# Minibinder variants against the 8-oxo-dGTP diphosphatase YtkD

Target, YtkD: MEFHDHAGNKVVLTLNDQPDSDNKHVLIITNYNGKYLLTHNKFRGVEFPGGKVEQEETSLEAAKRELYEETGGIIDTIRYIGTYTVYAEKPFKKDVYYAQIKHIEEQDDYMETNGPVIVTTLDEVAESDKSFILKDDCVNYIVERLQKDGEYDVQ

Starting binder: QRILKQDFTAEEAIALMKILMKAYRELYRVWEETVAREGKESARAKAIKGTLDFIEEASEELYRQEVDN

Computed backbone of the complex, before any changes:
Amino acid sequence: MEFHDHAGNKVVLTLNDQPDSDNKHVLIITNYNGKYLLTHNKFRGVEFPGGKVEQEETSLEAAKRELYEETGGIIDTIRYIGTYTVYAEKPFKKDVYYAQIKHIEEQDDYMETNGPVIVTTLDEVAESDKSFILKDDCVNYIVERLQKDGEYDVQ
Amino acid sequence: QRILKQDFTAEEAIALMKILMKAYRELYRVWEETVAREGKESARAKAIKGTLDFIEEASEELYRQEVDN
């Protein structure tokens, strides 16, 4: 599947692969009781949780850590969706996960974010509050696929 | 292609992106007011929208530069 990011770079989504050891970033598409569990990044806006894979950390460990840090979300199930590759001058790759959340722990500090945002539909987020990550065409494709599979309460 | 013709350090990219995204949110509000007053296809609304689009494009490029470092 091919898309373009907001800067016009080609984006390729490769489904059903194992995480690549070279991928340095994760993105977690979230489901909390049929709703979306987002985070309010302090300067980018409202988006799905994600971040860099740290040294001596697996991609899966990073996904769990970033989700918890940014939302307080505790995973029930998590599965790998695929690799999101941006073909800029220096290619950039993310591992994309889908996680079902069983519980949210309230935190005193959400690191780079102002904590969880729970919405029934993504359209509930004001357009000016959406990060460019949340408006990404590839991310929207993944969400639409999950919606068609019946993962969310509202299609 | 690259909108920004210069590479930045991770710290510089973060700082610039924060400024741009703050400006984006403020300018978006002005765009909405302009659209309500003059319509989406007015010259002023289109000019503001073009600036919003540029800010998003630059911010995403800076984001990638930050991730690389």
């Amino acid at each position: 599947m091919e898309f373009h990011d907001h800067a016009g770079n080609k984006v390729v989504l490769t489904l059903n692969d194992q995480p690549d050891s070279d991928n340095k970033h994760v993105l977690i598409i979230t489901n909390y009781n049929g709703k979306y569990l987002l985070t309010h990044n302090k300067f980018r806006g409202v988006e799905f949780p994600g971040g860099k894979v740290e040294q001596e950390e697996t991609s899966l460990e990073a996904a769990k850590r970033e989700l918890y840090e940014e939302t307080g979300g505790i995973i029930d199930t998590i599965r790998y969706i695929g690799t999101y590759t941006v073909y800029a001058e220096k290619p950039f790759k993310k591992d994309v996960y889908y996680a079902q959340i069983k519980h949210i722990e309230e935190q005193d500090d959400y690191m780079e974010t102002n904590g969880p945002v729970i919405v029934t539909t993504l359209d509930e987020v004001a357009e000016s509050d959406k990060s460019f990550i949340l408006k990404d065409d590839c991310v929207n494709y993944i969400v639409e696929r999950l919606q068609k599979d019946g993962e969310y309460d509202v299609q | 292609q690259r909108i920004l013709k210069q590479d930045f350090t991770a710290e510089e990219a973060i700082a610039l992106m924060k400024i741009l995204m703050k400006a984006y949110r403020e300018l978006y509000r002005v765009w909405e007011e302009t659209v309500a007053r003059e319509g989406k296809e007015s010259a002023r609304a289109k000019a503001i929208k073009g600036t919003l689009d540029f800010i998003e494009e630059a911010s995403e490029e800076l984001y990638r530069q930050e991730v690389d470092n």

Every structure and binding outcome described here was computed, not measured.

## The target's Phe43 and His6 loops

For the M21L and D68N variant, predicted affinity improved. In binder helix 1, Met21 had rested on target Phe43, and Leu21 reached target Arg44 as well. In helix 2, Asn68 settled against target Lys90, which Asp68 had only grazed. Either closer fit could have helped, and both edits went into the current lead.

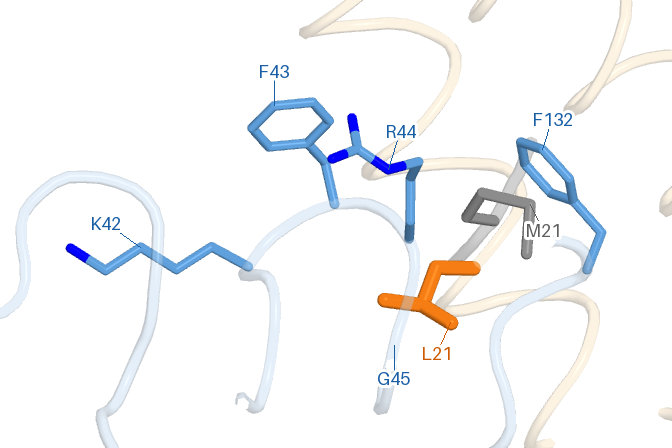
M21L beside target Phe43 and Arg44, with the old side chain gray, the new one orange and target residues blue. These views use one predicted model apiece and draw its polar contacts as dashes; the description keeps to bonds found in a majority of the models.

After E60I, the binder was predicted to bind tighter. Glu60 had hydrogen-bonded to the target backbone at His6 and Ala7, but sat near the target's acidic Asp5 and Asp136. Ile60 packed against target His6, Ala7 and Phe132, while binder Glu56 gained contacts with His6 and Phe132. Relief from charge repulsion probably outweighed the lost hydrogen bonds, and the edit was kept.

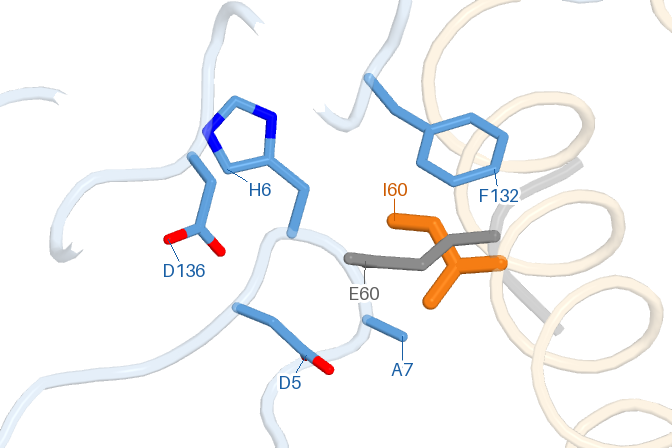
E60I among target Asp5, His6, Ala7, Phe132 and Asp136.

## Helix 1 and the target's Glu127 and Ser128

The Y28Q edit diminished predicted binding. Tyr28 had lain across target Glu127 and Ser128, whereas Gln28 reached only Ser128, suggesting that the broad ring covered this patch better.

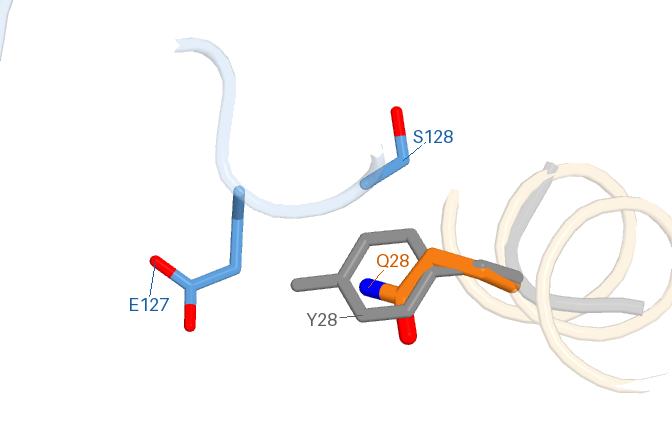
Y28Q next to target Glu127 and Ser128.

So here was the deal with L21K, Y28A and N68S: modelled binding was far worse. No reliable complex emerged, so the new contacts were unknown. A charge replacing Leu21 against target Phe43 and Arg44, and the loss of the Tyr28 ring, were both plausible causes. Asn68 had made only glancing contact in the current lead.

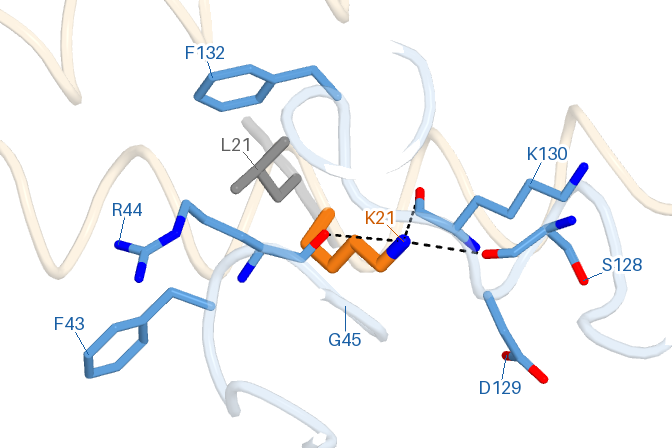
L21K with target Phe43, Arg44 and Asp129.

With I14W, M17W and Y28R in place, predicted binding fell sharply. Again the binder could not be placed with confidence. Ile14 and Met17 had both leaned on target Phe43, where two tryptophans may have been too bulky, and Tyr28 was lost too, so no single edit could be blamed.

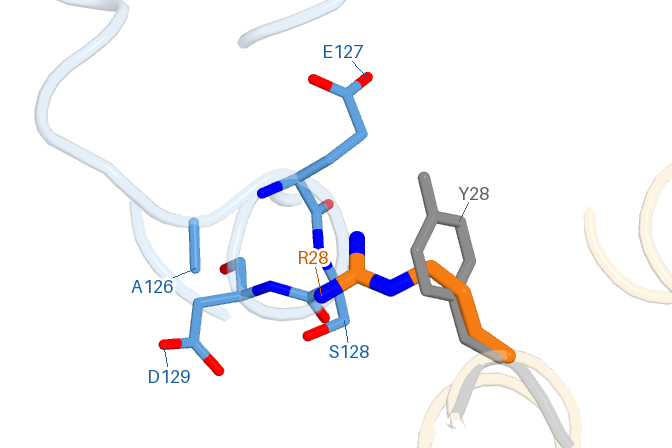
Y28R near target Glu127 and Ser128, with the variant laid onto the earlier design's pose.

## Around the target's Phe132 and Phe43

The E56M complex was predicted to hold together less tightly than that of the current lead. Glu56 had formed a salt bridge with target Lys135 and a hydrogen bond with target His6. Met56 kept only the packing against target Phe132, which apparently could not replace those polar links.

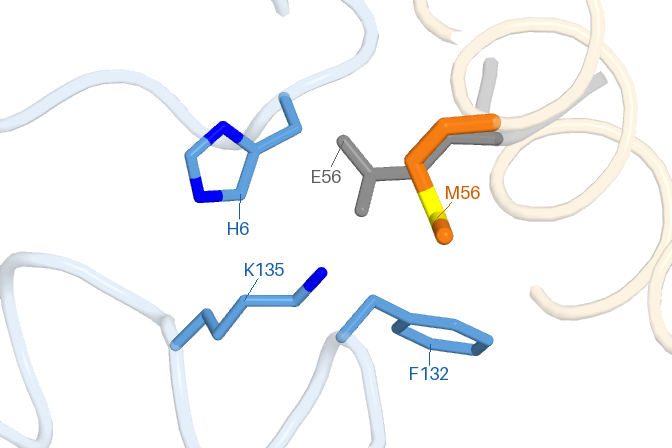
E56M with target His6, Phe132 and Lys135.

For the R2H, R25D and Y28D variant, computed affinity declined steeply, and no dependable binding mode was found. Arg2 had paired with target Glu89, Arg25 had hydrogen-bonded to the target's Phe43 backbone, and Tyr28 had covered target Glu127 and Ser128. Beyond those losses, the new aspartates may have been repelled by the target's Glu127 and Asp129.

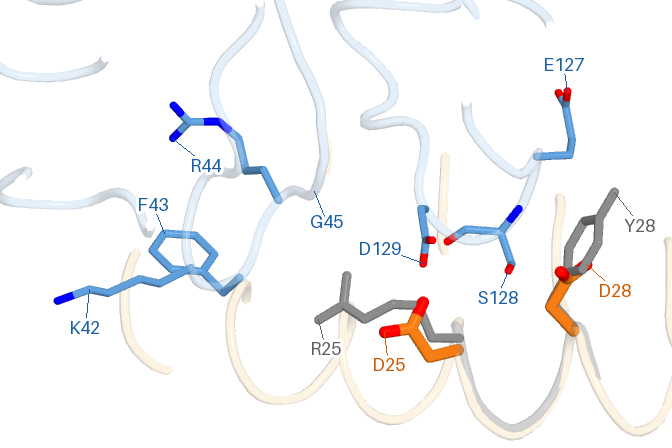
R25D and Y28D near target Phe43, Glu127 and Asp129, overlaid on the earlier design's pose.

After Y63F, the binder was expected to bind more loosely. Phe63 still nestled among target Arg44, Phe92, Phe132 and Ile133, but lost the tyrosine's packing and hydrogen bond with target Lys94. Binder Val67 also lost its backbone hydrogen bond to target His25. The hydroxyl seemed to matter even in this largely hydrophobic site.

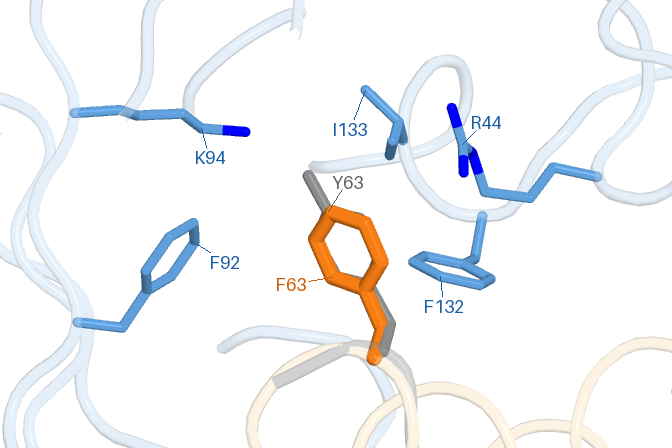
Y63F among target Arg44, Phe92, Lys94, Phe132 and Ile133.

Combining D7W, K18W and L21A greatly diminished predicted binding. Binder position 7 had no stable target contact either way, and Trp18 added target Lys42 to the Phe43 contact of Lys18. Ala21, however, lost target Arg44 and hardly reached Phe43, and binder Arg2 lost its salt bridge. The shrunken side chain at 21 was a reasonable suspect, though it was not tested alone.

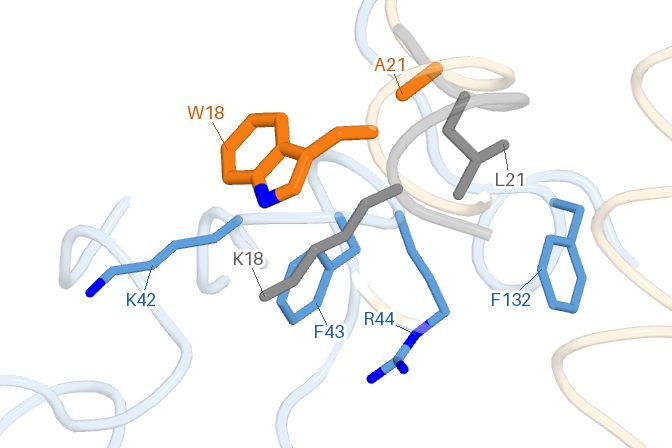
L21A and K18W beside target Lys42, Phe43 and Arg44.

As for M17W alone, it bound far worse in the prediction. Met17 had sat against target Phe43, and the tryptophan variant gave no trustworthy complex. A rigid double ring probably did not fit where the flexible methionine had, which could also account for the earlier failure that included M17W.

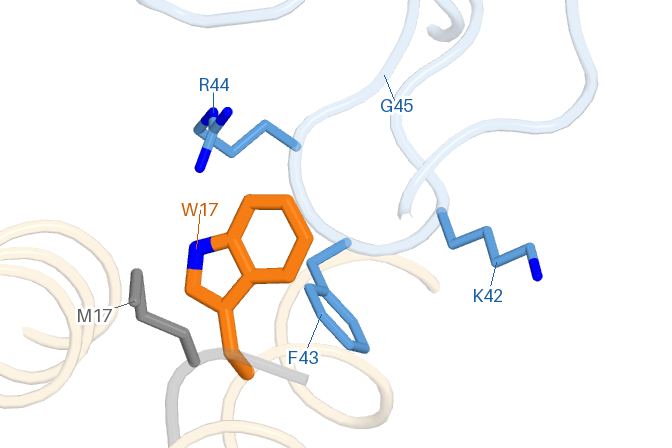
M17W with target Lys42, Phe43, Arg44 and Gly45.

With E56G in place, modelled binding fell a long way. Gly56 merely brushed target His6 and Phe132 and offered nothing to target Lys135. Methionine had at least kept some packing here, and glycine's tendency to destabilize helices may have added to the cost.

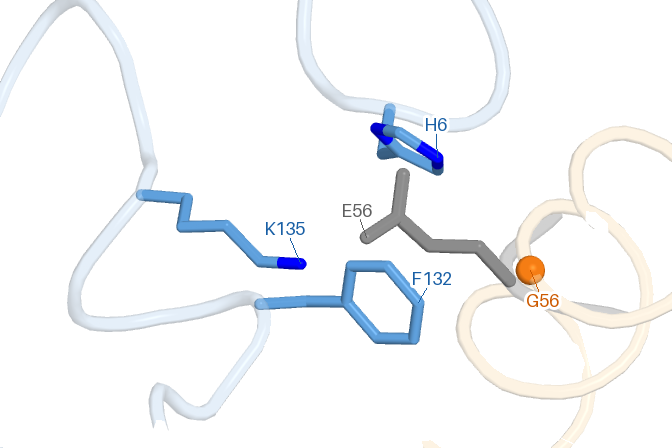
E56G with target His6, Phe132 and Lys135.

The Y63V complex was predicted to be far weaker than that of the current lead, and its arrangement was uncertain. A short, branched valine presumably could neither fill the tyrosine's place against target Phe92, Phe132 and Ile133 nor offer a polar group to target Lys94 or Arg44.

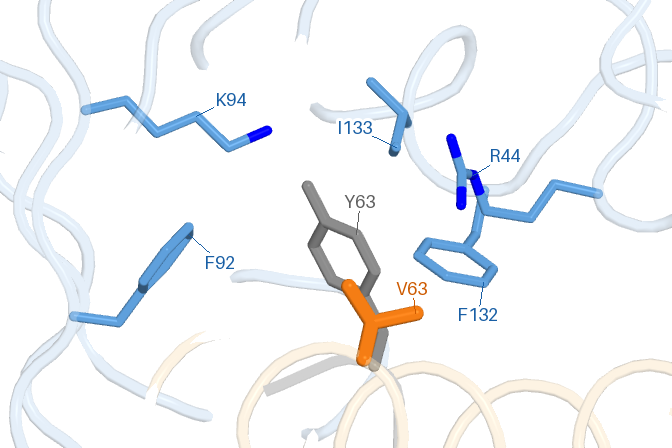
Y63V near target Arg44, Phe92, Lys94 and Phe132, superimposed on the earlier design's pose.

## The target's strands and the Asp129 region

For the R64Y variant, predicted affinity improved. Arg64 had formed a salt bridge with target Asp5 and touched target Ala88 and Phe92. Tyr64 kept that packing, added target Val86 and hydrogen-bonded to Asp5. The ring likely suited this nonpolar surface while its hydroxyl satisfied the acid, and the edit joined the current lead.

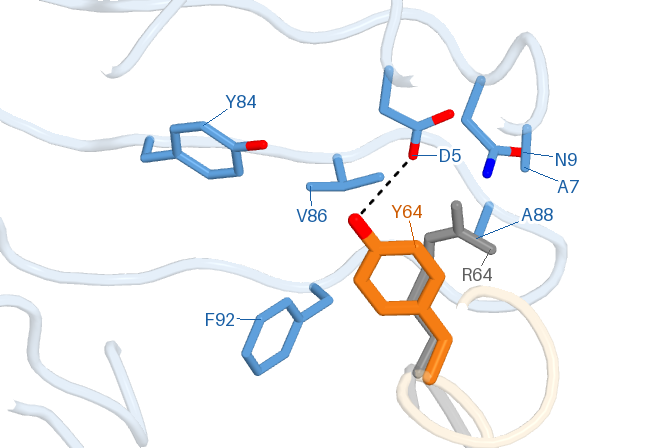
R64Y with target Asp5, Val86, Ala88 and Phe92.

After R25Q, E32D and E57I, the binder was computed to bind tighter. Gln25 hydrogen-bonded to target Asp129, where Arg25 had made a salt bridge in the current lead, and position 32 stayed without a lasting contact. Ile57 packed against target Ala7, which Glu57 had only skimmed, and binder Ser59 came to rest on target Phe132. The added packing may explain the gain, but the edits were not separated, and all three were carried forward.

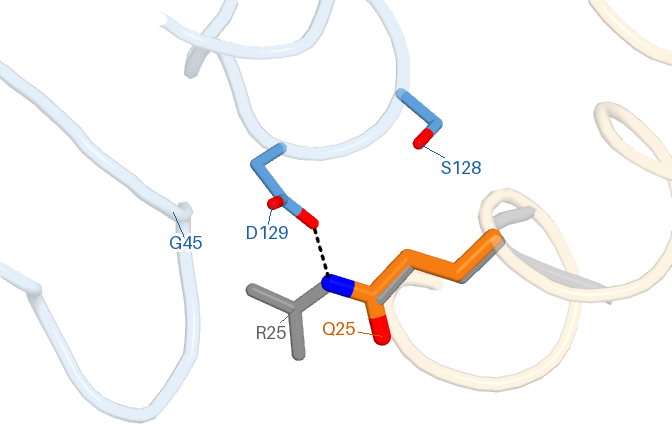
R25Q beside target Gly45, Ser128 and Asp129.

Together, R2Y, M17I and V67I strongly diminished predicted binding. Tyr2 traded the salt bridge with target Glu89 for packing and a hydrogen bond to its backbone. Ile17 still met target Phe43, and Ile67 still met target His25 and Phe92, though without Val67's backbone hydrogen bond to His25. These modest changes did not clearly explain so large a drop.

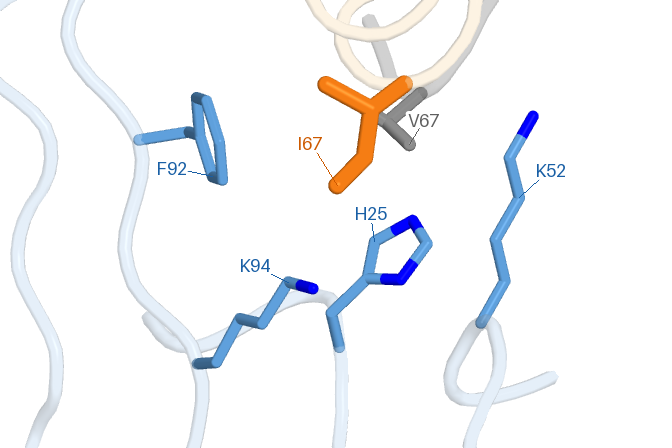
V67I with target His25, Lys52, Phe92 and Lys94.

The story with I57M, Y63D and N68Q was weaker predicted binding. Met57 barely reached target Ala7, while Gln68 kept the hold on target Lys90 and added target Phe92. Asp63 gave up the tyrosine's contacts with target Lys94 and Ile133 but formed a salt bridge with target Arg44, perhaps why this variant suffered less than Y63V.

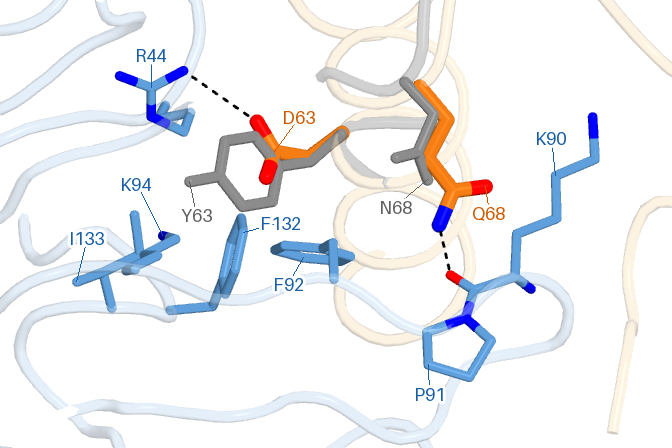
Y63D and N68Q among target Arg44, Lys90, Phe92, Lys94 and Phe132.

With Q25Y in place, expected binding fell heavily. Tyr25 dropped the hydrogen bond to target Asp129, bonding instead to the target's Arg44 backbone and pressing on Arg44 and Ser128. Binder Ile14, Leu21 and Tyr24 each lost a contact, so the ring may have nudged helix 1 out of position.

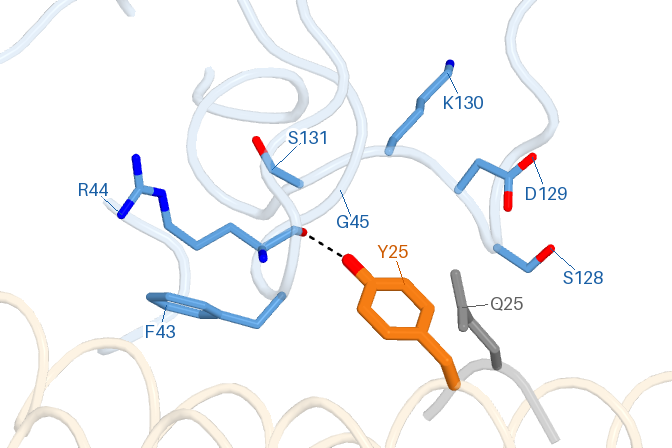
Q25Y with target Arg44, Ser128 and Asp129.

## The target's Lys90 and Phe43 loops

The N68Q complex was predicted to be about as tight as that of the current lead. Both amides lay against target Lys90 and hydrogen-bonded to its backbone, so the extra length seemed immaterial. Asn68 stayed.

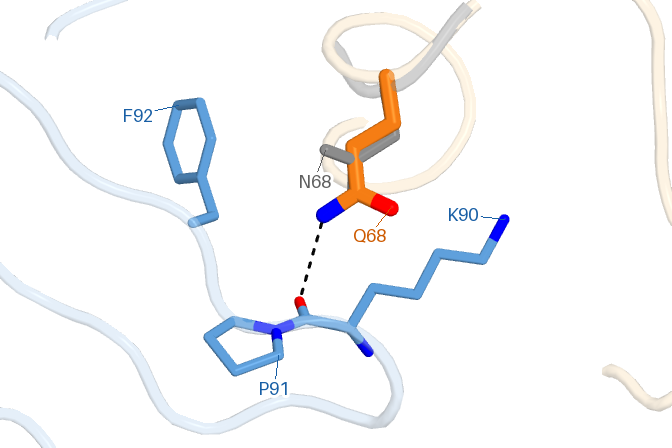
N68Q beside target Lys90, Pro91 and Phe92.

For the L21W and S59M variant, modelled affinity held roughly steady. Trp21 kept the leucine's contacts with target Phe43, Arg44 and Gly45 and added target Asp129. Met59 touched target Phe132 more lightly than Ser59 had, and binder Glu66 lost its salt bridge with target Lys52. Gains and losses may have cancelled, and neither edit was kept.

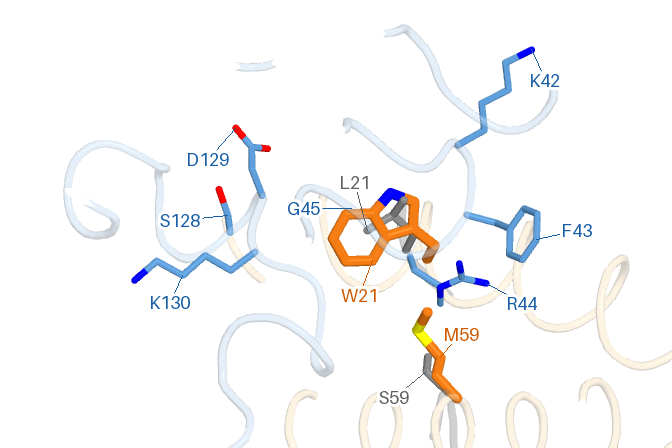
L21W and S59M near target Phe43, Arg44, Gly45 and Asp129.

## The whole interface

The best design carried M21L, R25Q, E32D, E57I, E60I, R64Y and D68N, and was predicted to bind far better than the start.

Its sequence: QRILKQDFTAEEAIALMKILLKAYQELYRVWDETVAREGKESARAKAIKGTLDFIEIASIELYYQEVNN

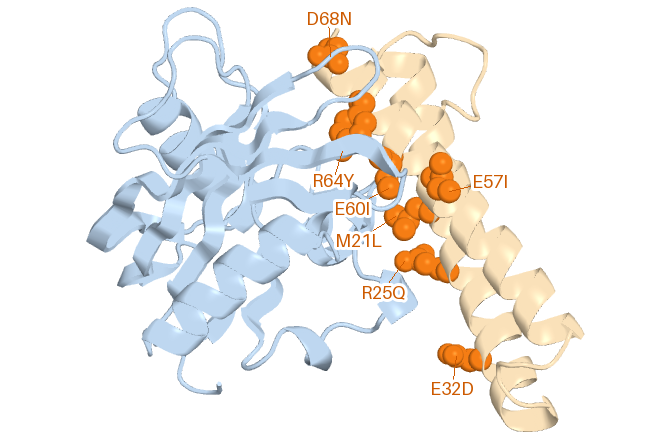
The final complex, with the target pale blue, the binder pale orange and side chains that differ from the start as orange spheres.

On binder helix 2, the predictions favored a nonpolar side chain at 60 against target His6, Ala7 and Phe132, and a glutamate at 56 to link target His6 and Lys135. They preferred tyrosines at 63 and 64, which combined ring packing with hydrogen bonds to target Lys94 and Asp5, respectively. Either amide served at 68.

On helix 1, they favored methionine at 17 and a substantial hydrophobic residue at 21 around target Phe43, glutamine over tyrosine at 25 by target Asp129, and tyrosine at 28 across target Glu127 and Ser128. They argued against bulky rings at 17 or 25, an acid at 60, and giving up the polar groups at 56 and 63.